Mutating a minibinder against coproheme decarboxylase

The starting design is a helical minibinder of 65 residues that cannot be placed with confidence on its target, coproheme decarboxylase from Actinomycetota. Every structure here, and every gain, loss or lack of change in binding, is computed rather than measured.

Target sequence: MSTGDDVQRSGTSSASAPTSGAQHPAPPTSAARPPAAAAHGGAPHGSGSAAVTDPVAADGRSARELNDELLYTGWSVFAARRPLPADRTEITAEAAALLDGALAKDVYTRGVYEISGYRADADVMIWWTSPDPDLLQETYQRFRQTALGRHLEPVWSAVGLHRPAEFNRNHIPAYVRREDPRGYICVYPFNRSLEWYLLPDYERRGLLAEHGMMGREYEDVRANTVAAFGLGDYEWLLAFEADELHRIVDCIRHLRASATRRHTRLETPFYSGARKPLADVVRALP

Starting design: MSETEKELAQLKKFIRELRENGVITEEQYERLMAKADSLAEMEDAERGLDNLFDFLFDEYLDDFF

Modelled complex:
């Protein structure tokens, strides 16, 4: 089917849109291309896509299977407003046990992130997912009830729902595929212009194609775009992951030249940081 | 300009970008441009152009977004 509006069989749907970038410094010089990916990414010898039934997830599931399932994702940002106890062993163990136990209830934590210092108002971010929005919400509330959680103030939270991409249905974000997390993250929302959703399909395709072509220089940066309509104030959420933080910064800056930028009316706040064991994140808090 | 002509222009722009970035060969470029022109002249041009556009998306952009 050629329209990009393919309907899955179980009432599951997902929309992904490329991001329009962010406000960081100018891109590096032309020599900043990823070393290995740039050398090989230019040739179209093999398919750039897998068949919809080929395995794409770590557990062997295909793009079709992943698109037929619901998966809610959330980013929860907290700040420590007062010093934590000097001995943090028990409160860390309690919170770790909650996160580990939540896996048995289909709540998966992809990462805990130290974000202190990148913004004055935030210290910790948790990235978690579940097919069940009630279990995701319950785990968030139970975390806030732990001793650690009671020392932390919620400062930002956003939830999205994975749906098949409108124009690239075989594209499955890294977090949906359960690809191993990378060492750094940048999370932010974005809303399109009002006109974007009224454009003819071909015009949106053209804008997204340009955006995607520009992203090919940053194959080592994993973009996780998810729809958030109705789950808060945002239409889309994006999480960039990479092994080196500067790659995310350079990618966002590079993508600022994409014409999709004309169709972005909101793209803050940004939360960036390093993925770390919970104990290390808690130890670093004041 | 008709909607079909606008869609054809956008598709051709994408095909040119694929060549300019070394993603497709000159031979592939020539074939794709000819195919796009042929589809634009058919009775169901919009569907044919959409199908080619989606194919190129899946073939060449799947791993990046």
């Amino acid at each position: 089917m050629s329209t990009g509006d393919d309907v899955q069989r179980s009432g599951t749907s997902s929309a992904s849109a490329p991001t329009s970038g962010a406000q960081h410094p100018a891109p590096p010089t032309s020599a900043a291309r990823p070393p290995a990916a740039a050398a090989h990414g230019g040739a179209p010898h093999g398919s750039g896509s897998a068949a919809v039934t080929d395995p794409v997830a770590a557990d062997g599931r295909s793009a079709r299977e992943l698109n037929d399932e619901l998966l809610y994702t959330g980013w929860s940002v907290f700040a420590a407003r007062r010093p934590l106890p000097a001995d943090r062993t028990e409160i860390t163990a309690e919170a770790a046990a909650l996160l580990d136990g939540a896996l048995a209830k289909d709540v998966y934590t992809r990462g805990v992130y130290e974000i202190s210092g990148y913004r004055a108002d935030a210290d910790v971010m948790i990235w978690w997912t579940s097919p069940d929005p009630d279990l995701l919400q319950e785990t968030y509330q139970r975390f806030r009830q732990t001793a650690l959680g009671r020392h932390l103030e919620p400062v930002w939270s956003a939830v999205g729902l994975h749906r098949p991409a409108e124009f690239n249905r075989n594209h499955i974000p890294a977090y949906v595929r359960r690809e191993d997390p990378r060492g750094y993250i940048c999370v932010y929302p974005f809303n399109r212009s009002l006109e974007w959703y009224l454009l003819p399909d071909y015009e949106r395709r053209g804008l997204l194609a340009e955006h995607g072509m520009m992203g090919r220089e940053y194959e080592d940066v994993r973009a996780n775009t998810v729809a958030a309509f109705g789950l808060g104030d945002y239409e889309w959420l994006l999480a960039f992951e990479a092994d080196e933080l500067h790659r995310i910064v350079d990618c966002i800056r590079h993508l600022r030249a994409s014409a999709t930028r004309r169709h972005t009316r909101l793209e803050t706040p940004f939360y960036s940081g390093a993925r770390k064991p919970l104990a290390d994140v808690v130890r670093a808090l004041p | 300009m008709s909607e079909t002509e606008k869609e054809l222009a956008q598709l051709k722009k994408f095909i040119r970008e694929l060549r300019e970035n070394g993603v497709i060969t000159e031979e592939q470029y020539e074939r794709l441009m000819a195919k796009a022109d042929s589809l634009a002249e058919m009775e169901d041009a919009e569907r044919g152009l959409d199908n080619l556009f989606d194919f190129l998306f899946d073939e060449y952009l799947d791993d990046f977004f």

In which direction does phenylalanine in place of the binder's Asp63 push predicted binding? Sharply upward. The binder now takes a defined position, with this loop residue lying against the target's Gly215, Phe240 and Leu255. That nonpolar patch probably suits an aromatic ring much better than a carboxylate, which is costly to remove from water. This variant becomes the parent sequence, the best design so far and the basis for further mutation.

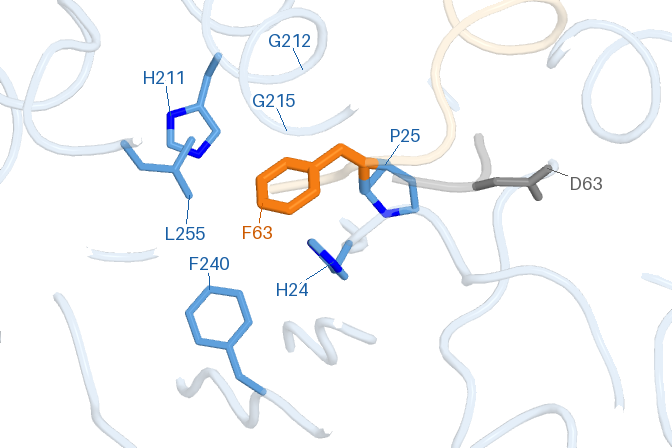
Phenylalanine (orange) in place of Asp63 (gray), with the old binder laid onto the new pose and target residues, including Gly215, Phe240 and Leu255, in blue. Throughout, dashed lines are the polar contacts of just the one model drawn; the text counts only contacts that most of the models share.

Does modelled binding survive methionine in place of the binder's Glu17 intact? Yes, and it improves. In the first helix, glutamate only grazes the target's Glu210 and Met213, whereas methionine rests against both and against Ala209. A flexible nonpolar chain likely fits this surface better and avoids putting two acids together. Although the binder's Phe65 loses contact with target His211, the mutation is carried forward.

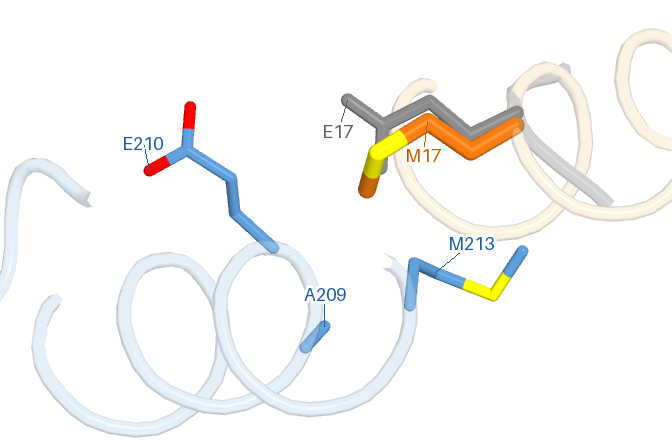
Methionine in place of Glu17, with target Ala209, Glu210 and Met213.

How does predicted affinity change with serine in place of the binder's Asp50? It holds about steady. This third-helix aspartate leans on the target's Arg205 and forms a salt bridge with it. Serine makes a hydrogen bond instead, and the binder's Phe53 gains contact with target Ala209, which together may offset the lost charge pair. The parent sequence keeps Asp50.

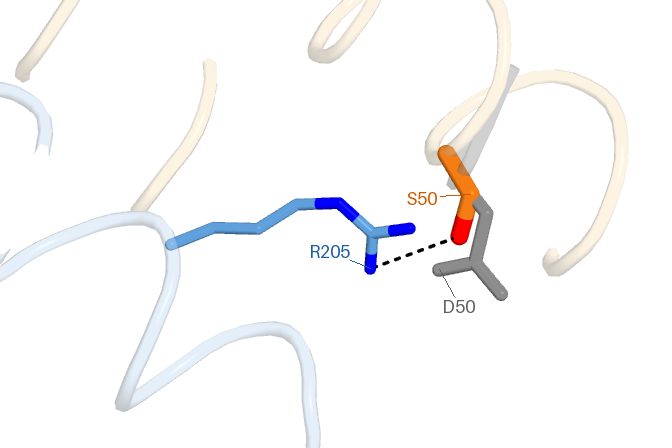
Serine in place of Asp50, with target Arg205.

Does glutamate in place of the binder's Arg47 strengthen or weaken the modelled complex? It does neither appreciably. This third-helix position has no lasting contact with the target with either charge, which may be why the reversal is tolerated. The binder shifts and its Phe65 meets the target's His211 and Leu238, with no evident benefit. Arg47 stays.

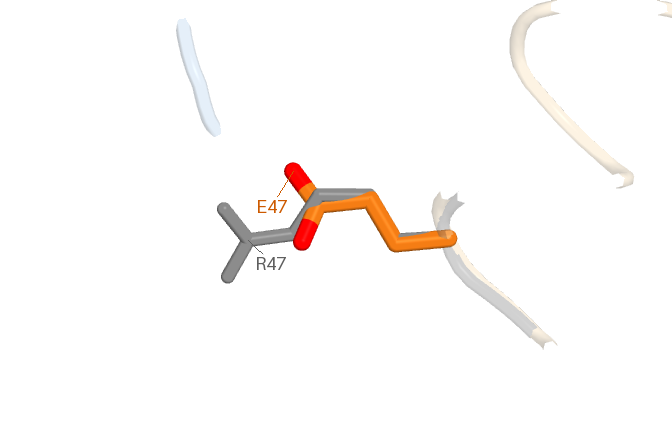
Glutamate in place of Arg47, with the old binder laid onto the new pose and no target residue near enough to draw.

What is the impact of tryptophan in place of the binder's Phe14 on computed binding strength? It decreases greatly. Phenylalanine in the first helix covers the target's Ala209 and Met213, while tryptophan keeps only Ala209. The binder moves, bringing its Gln10 against target Gly206 and its Leu61 against Ala209. The larger ring seems unable to reproduce the original fit, and Phe14 is retained.

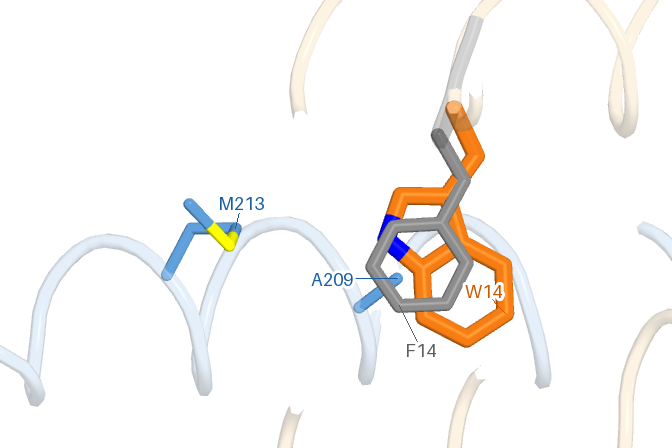
Tryptophan in place of Phe14, with target Ala209 and Met213.

Which way does phenylalanine in place of the binder's Met17 move predicted binding? Steeply downward. Of methionine's target partners, Ala209, Glu210 and Met213, the ring holds on to Glu210 alone. The pose changes, and the binder's Val23 comes away from target Arg216. Being nonpolar is apparently not enough here, and methionine's slim, adaptable shape may matter too. The parent sequence keeps Met17.

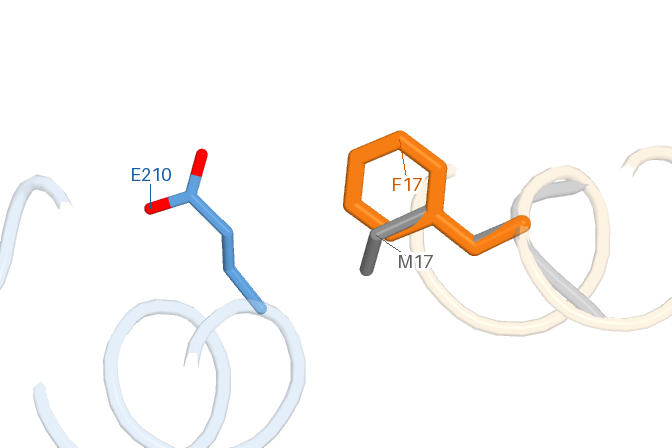
Phenylalanine in place of Met17, with target Glu210 and the old binder laid onto the new pose.

Does expected binding stay intact with alanine in place of the binder's Val23 and tyrosine in place of its Leu32? Yes, and it gets better. Valine, in a loop, sits against the target's Arg216, while alanine only brushes it. The binder's Asn21 gains a hydrogen bond to that arginine, perhaps because there is more room. Position 32, in the second helix, has no stable target contact before or after. Neither mutation can be credited alone, and both enter the parent sequence.

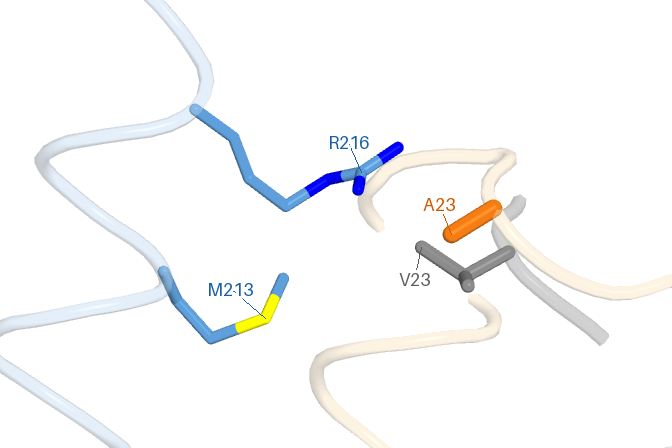
Alanine in place of Val23, with target Met213 and Arg216.

What happens to predicted affinity with glutamine in place of the binder's Asp62? It falls. The loop aspartate lies against the target's Arg33 and forms salt bridges with it and with Arg222. Glutamine instead rests on target Glu219 and hydrogen bonds to its backbone as the binder repositions. A neutral amide is probably a poor substitute for an acid near these arginines, so Asp62 remains.

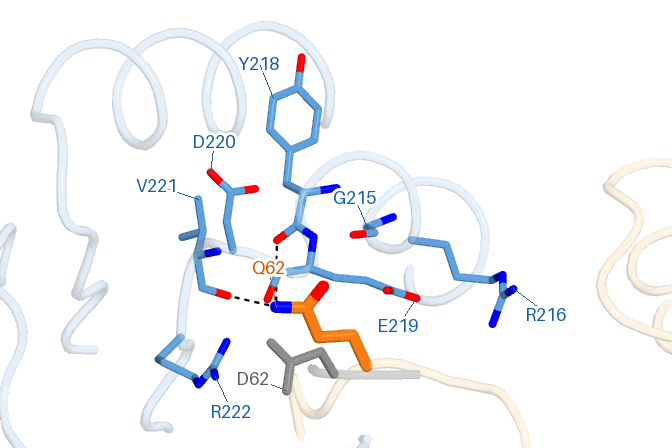
Glutamine in place of Asp62, with target residues including Glu219 and Arg222.

Is the modelled complex stronger or weaker with asparagine in place of the binder's Leu52? Much weaker, and the binder can no longer be placed reliably. This third-helix leucine has no persistent target contact, so interface contacts do not explain the loss. It may support the binder's own hydrophobic core, which a polar residue ill suited to helices could disturb. The mutation is dropped.

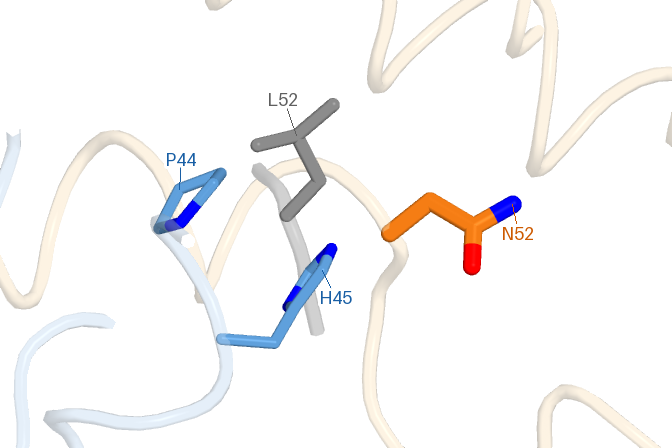
Asparagine in place of Leu52, with the variant laid onto the earlier design's pose beside target Pro44 and His45.

How does leucine in place of the binder's Phe14 affect computed binding strength? It drops a long way. Leucine scarcely reaches the target's Ala209 and Met213, on which phenylalanine rests. In the altered pose, the binder's Phe57 leaves target Arg205, and its Leu61 trades target Gly212 for Ala209. With both a larger and a smaller side chain faring badly, the site appears to prefer phenylalanine's particular shape, and the parent sequence keeps it.

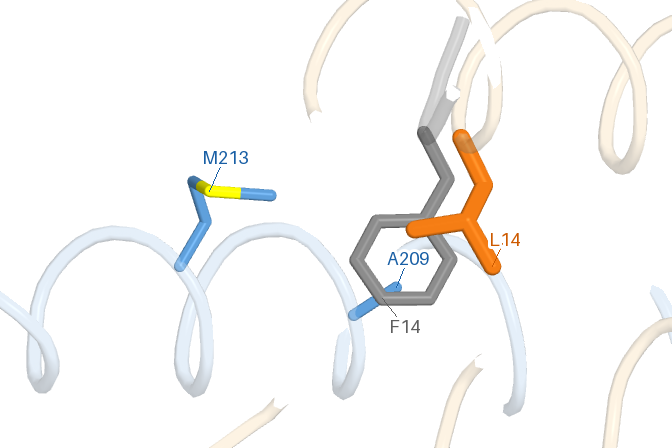
Leucine in place of Phe14, with target Ala209 and Met213.

In which direction does leucine in place of the binder's Tyr60 send predicted binding? Far downward. Tyrosine, in the third helix, hydrogen bonds through its backbone to the target's Arg216. Leucine instead presses against Ala209, Gly212, Met213 and Arg216. The binder shifts, its Phe64 meeting target His211 while its Leu61 loses Gly212 and Arg216. The new leucine may be displacing its neighbor, so added contacts need not mean a better interface. Tyr60 stays.

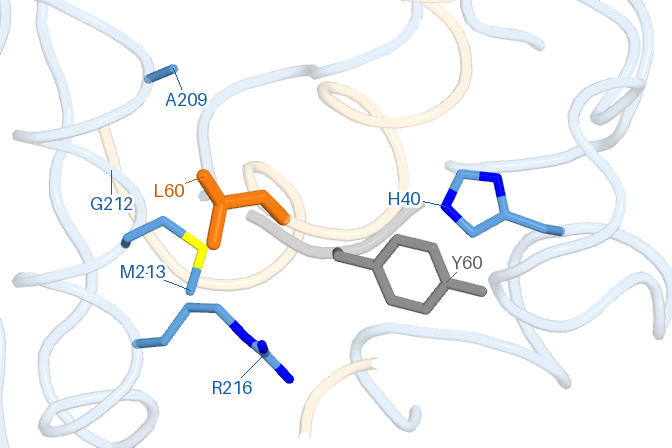
Leucine in place of Tyr60, with target residues including Ala209, Gly212, Met213 and Arg216.

Does modelled binding withstand valine in place of the binder's Gln10? Yes, and it improves. Glutamine in the first helix only skims the target's Tyr202 and Gly206, whereas valine settles against Tyr202, plausibly a good partner for a compact nonpolar group. The pose also adjusts, bringing binder Phe53 onto target Ala209 and binder Phe64 onto target His171. Val10 joins the parent sequence.

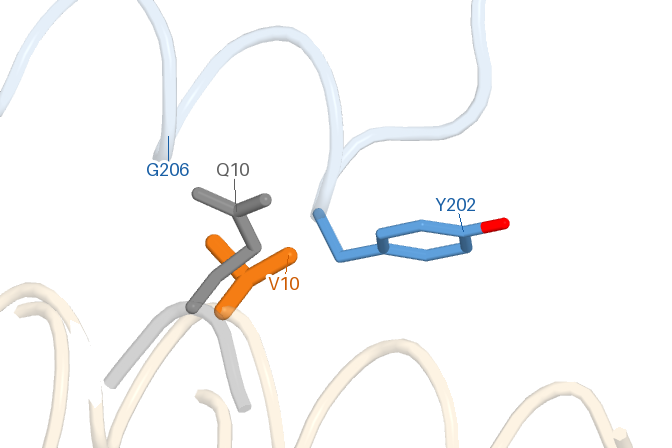
Valine in place of Gln10, with target Tyr202 and Gly206.

How does predicted affinity respond to phenylalanine in place of the binder's Gln28 together with glycine in place of its Tyr60? It falls sharply. In the second helix, position 28 loses its faint contact with the target's Gly41 and Gly42. Glycine preserves the backbone hydrogen bond to target Arg216, but the binder moves. Its Asp58 loses a hydrogen bond to the backbone of target Asn170, and its Phe63 gains target Val221 while losing His211 and a backbone hydrogen bond to Asn168. Glycine may loosen the helix, though the two mutations' effects cannot be separated. Neither is kept.

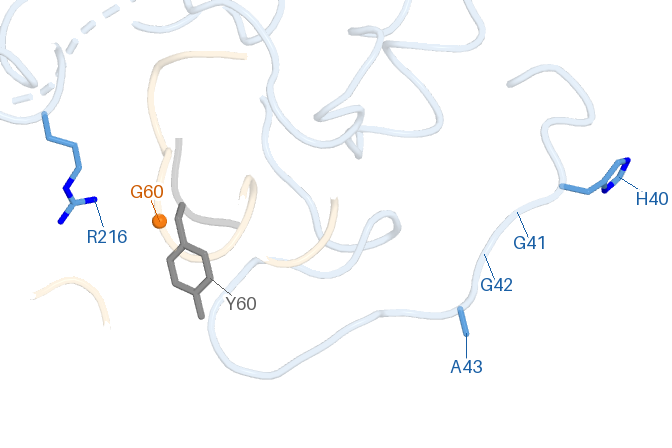
Glycine in place of Tyr60, with target residues including Gly41, Gly42 and Arg216.

Does glutamate in place of the binder's Lys6 strengthen or weaken the computed complex? It weakens it. Both first-helix side chains lie against the target's Tyr202, and glutamate adds a hydrogen bond, but the binder's Glu3 loses its own bond to that tyrosine. As the pose changes, binder Phe55 leaves target Pro44 and binder Phe63 loses its backbone bond to target Asn168. New contacts, from Phe63 to target Phe240 and from Phe65 to target Phe190 and Thr225, apparently do not compensate. Lys6 is retained.

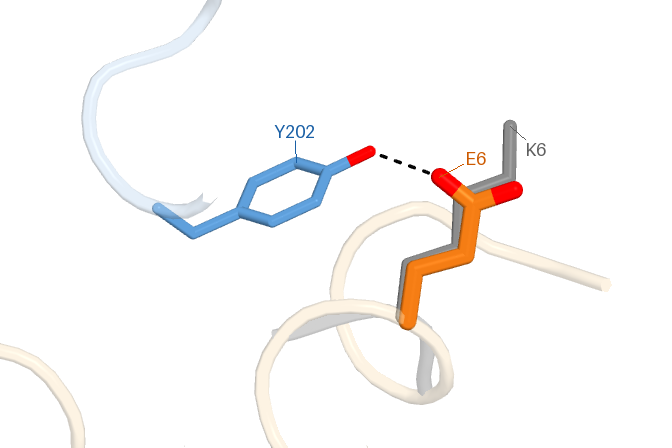
Glutamate in place of Lys6, with target Tyr202.

Which design comes out best overall? The one carrying Val10, Met17, Ala23, Tyr32 and Phe63. It is predicted to bind far better than the starting design, with a confidently modelled interface.

Final design: MSETEKELAVLKKFIRMLRENGAITEEQYERYMAKADSLAEMEDAERGLDNLFDFLFDEYLDFFF

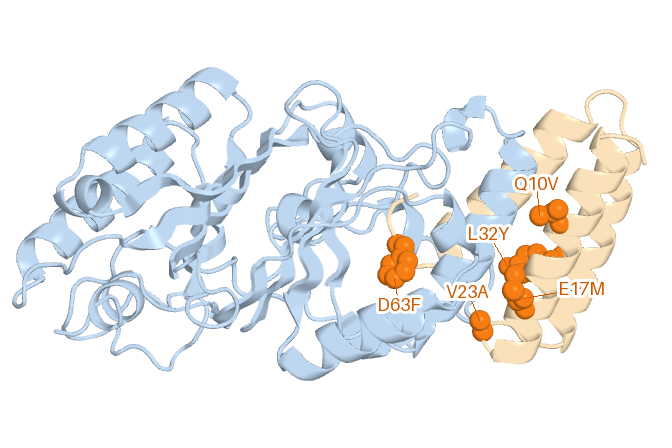
The final complex, with the target in pale blue, the binder in pale orange and side chains that differ from the start as orange spheres.

What does this target want from a binder? The predictions favor well-fitted nonpolar side chains along the target helix running from Tyr202 to Arg216. The binder's first helix supplies compact Val10 against Tyr202, with Phe14 and flexible Met17 over Ala209 and Met213. Its third helix sets Phe53 and Phe57 against Arg205 and Ala209. In its tail, Leu61 lies on the same target helix, aromatic Phe63 reaches target His211, Gly215 and Leu255, and Phe64 and Phe65 meet the target loop around Phe167.

Polar partners surround this center. The predictions favor an acid at binder position 62, facing target Arg222, and binder Asn21 hydrogen bonds to target Arg216. The binder's Asp50 and Asp54 pair with target Arg205, although serine serves about as well at position 50. The predictions argue against resizing the binder's Phe14, putting phenylalanine at position 17 or glutamate at position 6, replacing Tyr60 with leucine, or giving up Leu52 for polar asparagine, even though that leucine has no lasting contact with the target.